The binder covered a patch of Immunity protein 53 from Actinomycetes where strands bearing tryptophan and leucine side chains meet loops carrying charged and polar groups. It was a helical minibinder of 90 residues, facing the patch mainly with its third and fourth helices.

Target sequence: MSAFRFVQDWYAAQCDGEWEHEFGMTIKTLDNPGWIFEIDIAHTSADGRRLTKALTEPGPARWIWSWCDGRKFGAACDPASLEDAFARFRAFIEKTL

Starting binder sequence: GHSESLLKKIKEYFEEFEEMMEMMEKMEEYAEEAAEEGDEDLVEELEELMDPFLDYMMEFDDPDLMAYFIRYYLYYRSMLDRFEELLENQ

The predicted pose of the binder on its target:
């Protein structure tokens, strides 16, 4: 299963008629350039789980920052690494970081 | 568009942004001088800036600023690796 499919399926699993009215996810481009991916984990089974901000380099000139404050998971990455940023979220949820 | 967005970020993180700009200026200076002179001391000065620069980036909460500075970090770290290889092969 691709990392994108994991994120899509995970979000769909949180939708119960109430959660999605307050929480959700965003994927946006950055001006300098890159991607920012943010997804709420509050009121899910991952609620309260933290990730200390870290730099990951999946290849030459490629970078991913990832973090979680216990309520929202976030990752920022270079223009070519969005799928790898999704993989960071998958590993975070599956507890394999 | 993006120059206005960057200016807003600078206003929010003025002291941090100034420190990062000063470090970038020093990194550029040392890299240029190391390339011209091949001086091992200048390569060491560049190397000593890498970890503090990365540490400063980790203090930002703003992904646009993080993306802005990470490109310079990776560029100079790559140059540092090349300089060190050249010195080892003397």
């Amino acid at each position: 299963m691709s990392a994108f499919r994991f994120v899509q399926d995970w979000y769909a699993a949180q939708c119960d008629g109430e959660w999605e009215h307050e929480f959700g996810m965003t994927i946006k481009t950055l001006d300098n350039p890159g991607w920012i991916f943010e997804i709420d984990i509050a009121h899910t089974s991952a609620d309260g789980r933290r990730l200390t901000k870290a730099l990951t380099e999946p290849g030459p000139a490629r970078w991913i920052w990832s973090w979680c404050d216990g309520r929202k998971f976030g990752a920022a990455c270079d223009p070519a690494s969005l799928e790898d940023a999704f993989a960071r979220f998958r590993a975070f949820i599956e507890k394999t970081l | 568009g993006h120059s206005e967005s960057l200016l807003k970020k600078i206003k929010e993180y003025f002291e941090e942004f100034e420190e990062m700009m000063e470090m970038m200026e020093k990194m550029e200076e040392y890299a240029e001088e190391a390339a011209e002179e091949g001086d091992e001391d200048l390569v060491e000065e560049l190397e000593e800036l890498m970890d503090p620069f990365l540490d400063y980036m980790m203090e930002f909460d703003d992904p646009d600023l993080m993306a802005y500075f990470i490109r310079y970090y990776l560029y100079y770290r790559s140059m540092l690796d090349r300089f060190e290889e050249l010195l080892e092969n003397q």

All structures and binding effects described here came from computation, not measurement. Residues are the binder's unless marked as the target's.

The first variant was D61S+R71Q+L74E. Loop residue D61 grazed target K53, while on helix 4, R71 brushed target N32 and P33 and L74 rested on target W63. Predicted affinity was far lower, and no reliable binding position emerged. A charge beside the tryptophan may have been costly, though any of the edits could have been responsible.

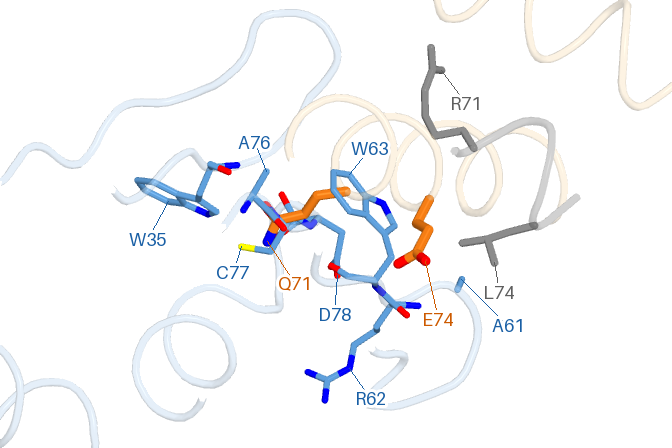
L74E and R71Q overlaid on the earlier pose near target A61, R62 and W63, with old side chains gray, new ones orange and target residues blue. Dashes in these pictures mark polar contacts in a single prediction; the text counts only contacts that most of the models share.

S5R+Y73Q changed two peripheral contacts: S5 in helix 1 lightly touched target D31, and Y73 in helix 4 skimmed target L55. Computed binding went down sharply, leaving the binder's placement uncertain. Such faint contacts did not explain the loss.

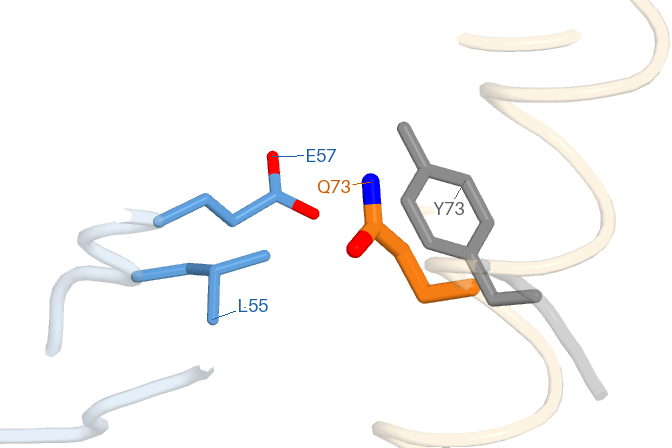
Y73Q with target L55 and E57.

In L54N+M58A+L74Y, the helix 3 residues L54 and M58 had lain against target W65, M58 also making a backbone hydrogen bond to target K53, and L74 had met target W63. The variant scored far below the start and could not be placed reliably. Asparagine and alanine probably offered the tryptophan too little nonpolar surface.

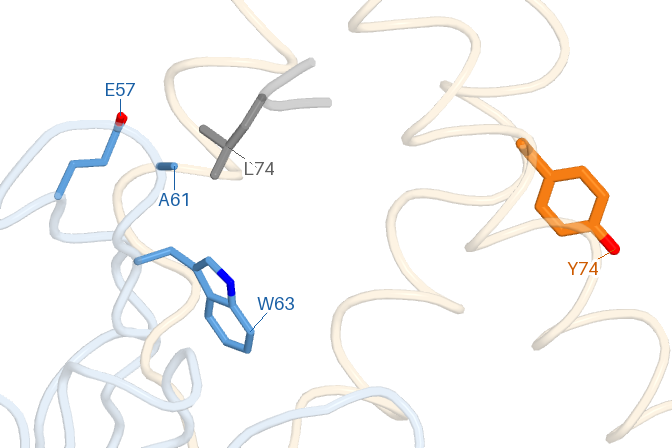
L74Y overlaid on the earlier pose near target E57, A61 and W63.

L54V+M57L replaced two helix 3 residues that leaned on target W65. Predicted affinity was lower. V54 had no lasting target contact and L57 only grazed the ring, while M66 lost target K53 and R77 lost its salt bridge to target E57. Both replacements were hydrophobic but shorter, suggesting that reach mattered.

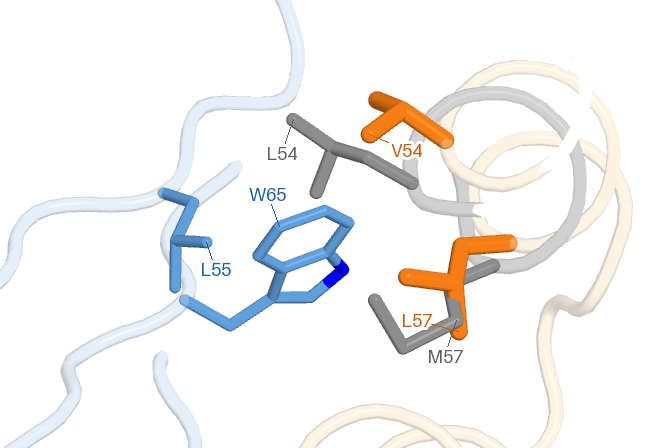
M57L and L54V with target L55 and W65.

D64H+A67M altered the early part of helix 4. D64 touched target L30 and hydrogen-bonded with target D31 and N32, despite sharing the aspartate's charge, and A67 nestled against target N32 and W63. The pair was predicted to be strongly deleterious, with no dependable pose. Methionine may have overfilled the alanine's space.

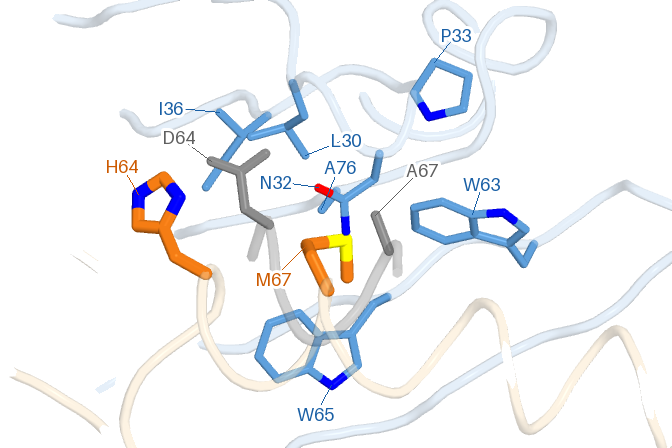
A67M and D64H with target residues including L30, N32 and W63.

Next came L54P+M57L+I70A. L54 and M57 contacted target W65, and I70 in helix 4 spanned target L55, W63 and W65. Computed binding fell steeply, and the complex was poorly defined. Proline, which cannot donate a backbone hydrogen bond, may have distorted helix 3.

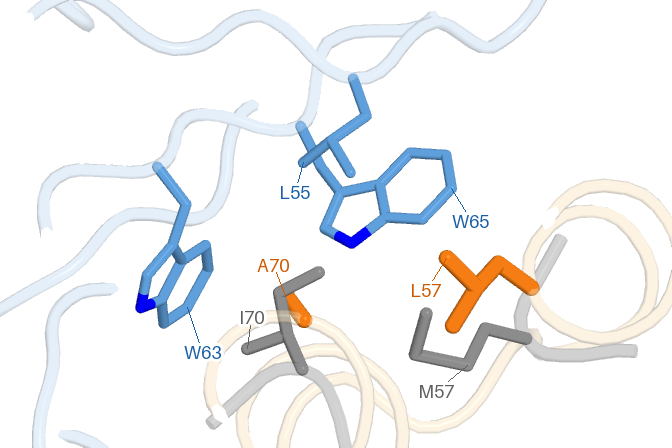
I70A and M57L with target L55, W63 and W65.

S3G+D64E+I70S involved S3, which had no persistent target contact, D64 beside target L30, D31 and N32, and I70 on target L55 and both tryptophans. Predicted affinity was higher, making this the best design so far. G3 remained free of the target. E64 lay against target L30 and D31 and hydrogen-bonded to the backbone of target D31 and N32, as well as to the latter's side chain. S70 kept target W63 and formed a hydrogen bond to target W65. Y73 settled onto target L55, though R77 lost its salt bridge. Glutamate's extra reach and serine's hydroxyl plausibly helped, but neither was tested alone.

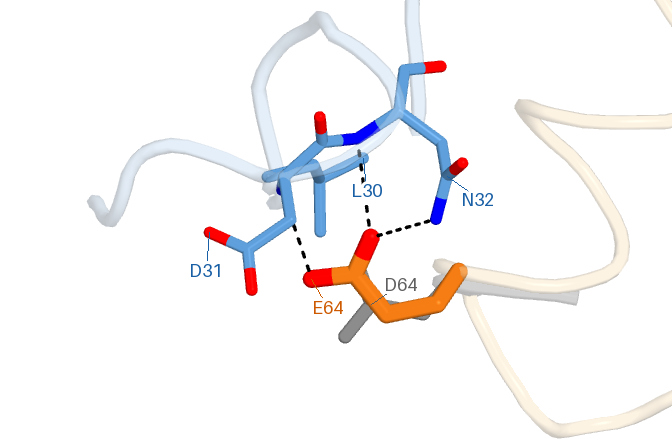
D64E with target L30, D31 and N32.

On that background, A67N+R71E changed the alanine against target N32 and W63 and the arginine that now touched target P33 and hydrogen-bonded to the backbone of target N32. It scored far below the best design so far, without a credible pose. Asparagine may have crowded its site, and glutamate cannot donate arginine's hydrogen bond.

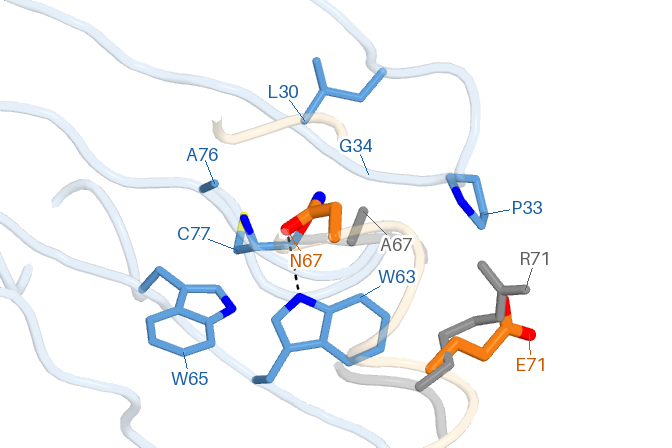
A67N and R71E with target residues including P33, W63 and W65.

M66R+R71N+Y73R ran along helix 4, where M66 met target K53, W65 and W67, R71 met target N32 and P33, and Y73 met target L55. Predicted affinity was much lower, and the binder's position was unresolved. An arginine at 66, among aromatic rings and near a lysine, was one likely liability.

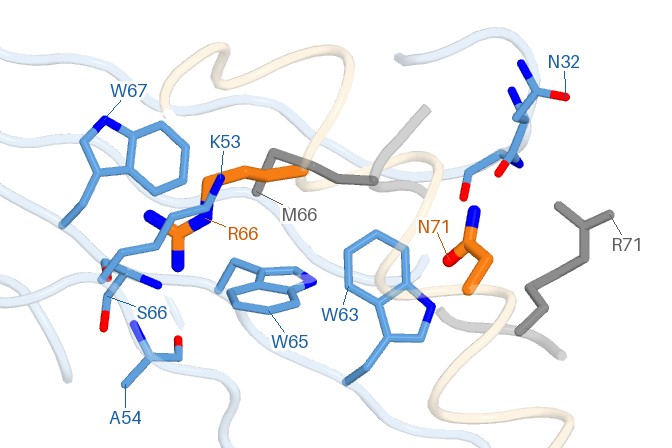
R71N and M66R overlaid on the earlier pose near target N32, P33, K53, W65 and W67.

D61A+A67G trimmed D61, now without a stable target contact, and A67, on target N32 and W63. Computed binding dropped heavily, and no trustworthy complex resulted. Glycine removes the contacting methyl group and tends to loosen helices, either of which could have contributed.

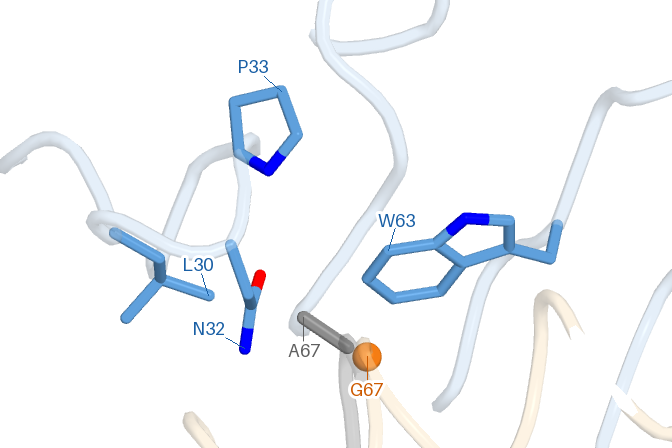
A67G with target L30, N32, P33 and W63.

D61G+Y73F+L74M edited the same loop aspartate, along with Y73 on target L55 and L74, now against target E57, A61 and W63. The combination was predicted to be highly deleterious, and its pose was uncertain. The contacts offered no clear explanation, although losing D61 might have unsettled the loop leading into helix 4.

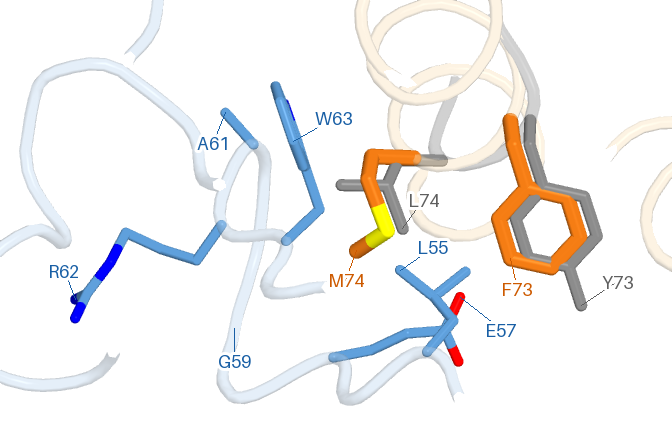
L74M and Y73F with target residues including L55, E57, A61 and W63.

In M66I+R77W, the methionine had reached target K53, W65 and W67, whereas the arginine had no regular partner. The variant scored well below the best design so far. I66 retained only target W65 and W77 found no lasting contact, although M57 gained a backbone hydrogen bond to target K53. Isoleucine branches close to the backbone, which may have suited this helical site poorly.

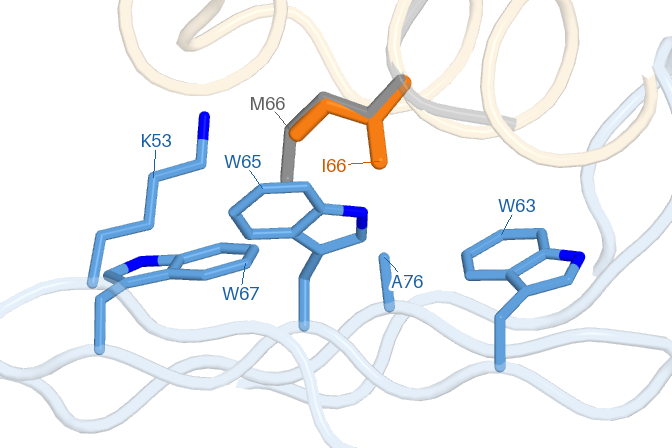
M66I with target residues including K53, W65 and W67.

F60I+L74S paired a loop residue whose backbone bonded to target K53 with the leucine against target E57, A61 and W63. Computed binding went up, and both edits were carried forward. I60 preserved the backbone bond, and S74 hydrogen-bonded to the backbone of target A61. M57 also gained a backbone bond to target K53, and Y73 reached target E57. A small hydroxyl may have matched this loop's exposed backbone better than bulkier groups did, though F60I could share the credit.

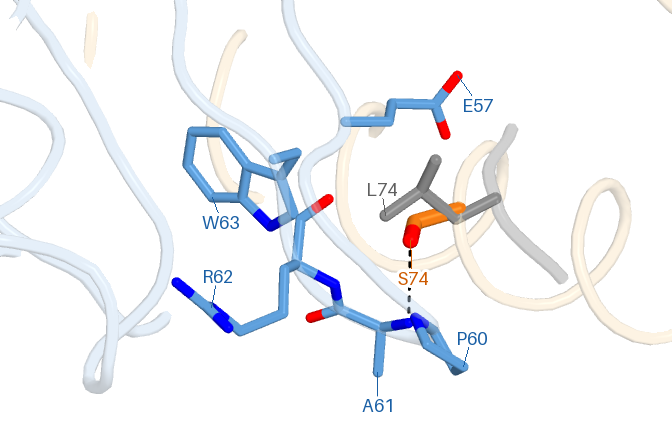
L74S with target E57, P60, A61, R62 and W63.

S70W+R77N replaced the serine that touched target W63 and bonded to target W65, plus an arginine just reaching target E57. Predicted affinity was far lower. W70 contacted target L55 and both tryptophans, N77 had no steady partner, and the binder shifted. L54 left target W65, M57 lost its bond to target K53, and P63 exchanged target L30 for target W67. The large ring probably pushed the binder out of register.

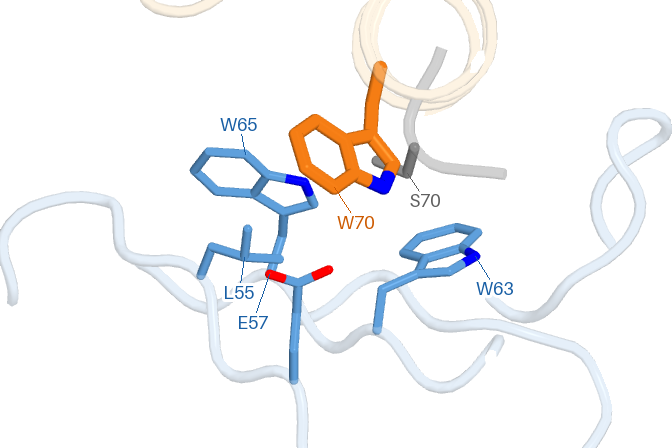
S70W with target L55, E57, W63 and W65.

E4P+M66L changed E4, which made no sustained target contact from the start of helix 1, and M66, on target K53, W65 and W67. The pair was predicted to be beneficial and became the best design so far. P4 stayed clear of the target, and L66 kept target K53 and W65. M58 gained a backbone hydrogen bond to target K53, while E64 lost one to target N32. Leucine suits helices better than isoleucine, and proline is often comfortable at a helix's beginning, so either edit could have helped.

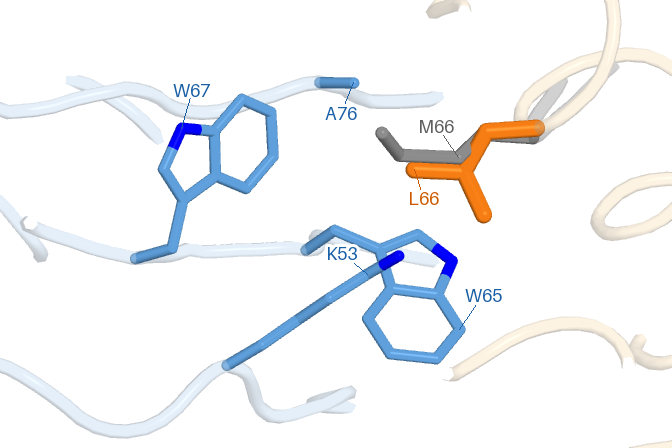
M66L with target K53, W65, W67 and A76.

In M57I+R71T, M57 had contacted target W65 and bonded through its backbone to target K53, while R71 had brushed target N32 and W63. Computed binding went down. I57 kept the tryptophan contact but lost the bond, and T71 touched the target only faintly. Despite some new contacts elsewhere, M58, E64 and Y73 each lost one. Two side chains branched near the backbone may have disturbed the helices' fit.

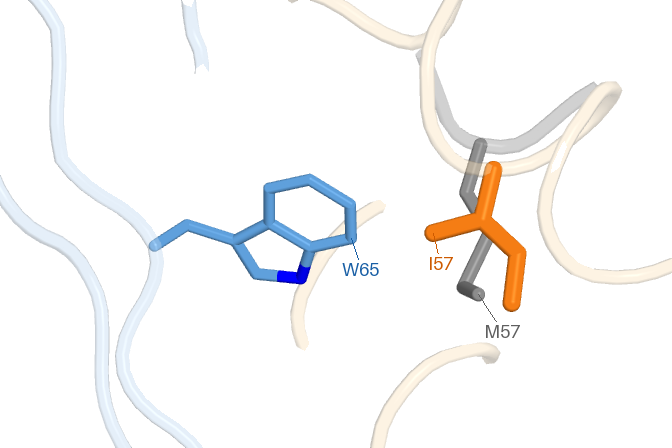
M57I with target W65.

G3H+M57Y changed G3, whose backbone by now bonded to target D31, and the methionine at target K53 and W65. It scored far below the best design so far. H3 had no stable contact, and Y57 kept both interactions, but M58 lost its bond to target K53. Glycine's flexibility may have permitted the bond at position 3, although the contacts only partly explained so large a drop.

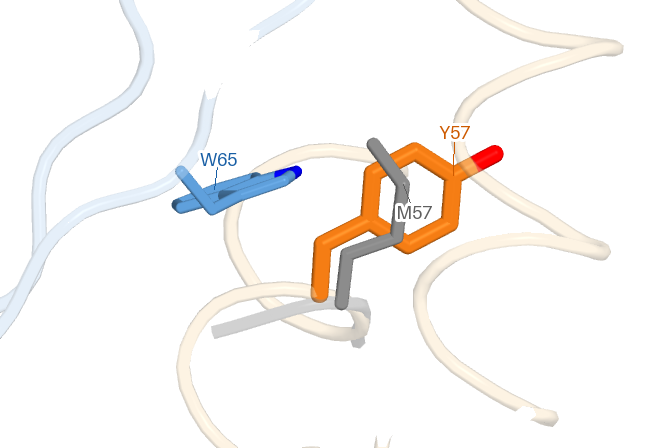
M57Y with target W65.

The best design overall carried S3G+E4P+F60I+D64E+M66L+I70S+L74S. Its predicted affinity was far higher than the start's, and its interface was modelled with confidence.

Final binder sequence: GHGPSLLKKIKEYFEEFEEMMEMMEKMEEYAEEAAEEGDEDLVEELEELMDPFLDYMMEIDDPELLAYFSRYYSYYRSMLDRFEELLENQ

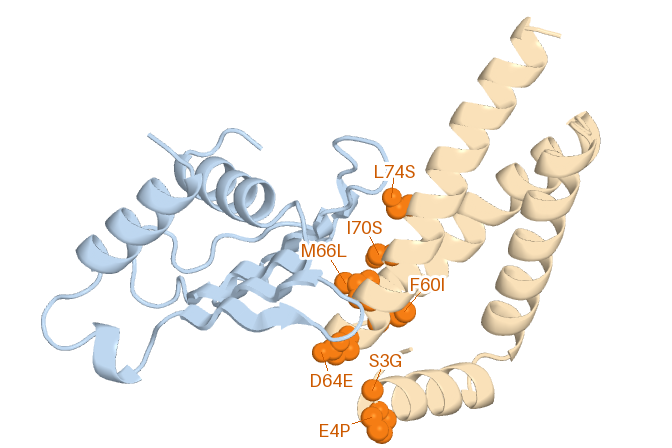
The final complex, with the target pale blue, the binder pale orange and side chains that differ from the start as orange spheres.

For this target, the predictions favored hydrophobic cover for target W65 from L54, M57, M58 and L66, with backbone hydrogen bonds from positions 57, 58 and 60 to target K53. Near target L30, D31 and N32, they favored a flexible glycine at 3 and a long, hydrogen-bonding glutamate at 64, alongside the retained P63 and Y68. Helix 4 fared best with small residues facing the target: alanine at 67 against target W63, and serines at 70 and 74 bonding to target W65 and A61. Y73 covered target L55, and R77 paired with target E57.

The predictions disfavored shortening the helix 3 side chains, placing bulk at 67 or 70, putting arginine or isoleucine at 66, and introducing charge at 74. Every variant that replaced M57, D61, A67, R71 or Y73 also scored lower. Because edits always came in combination, these preferences remained inferences about individual positions.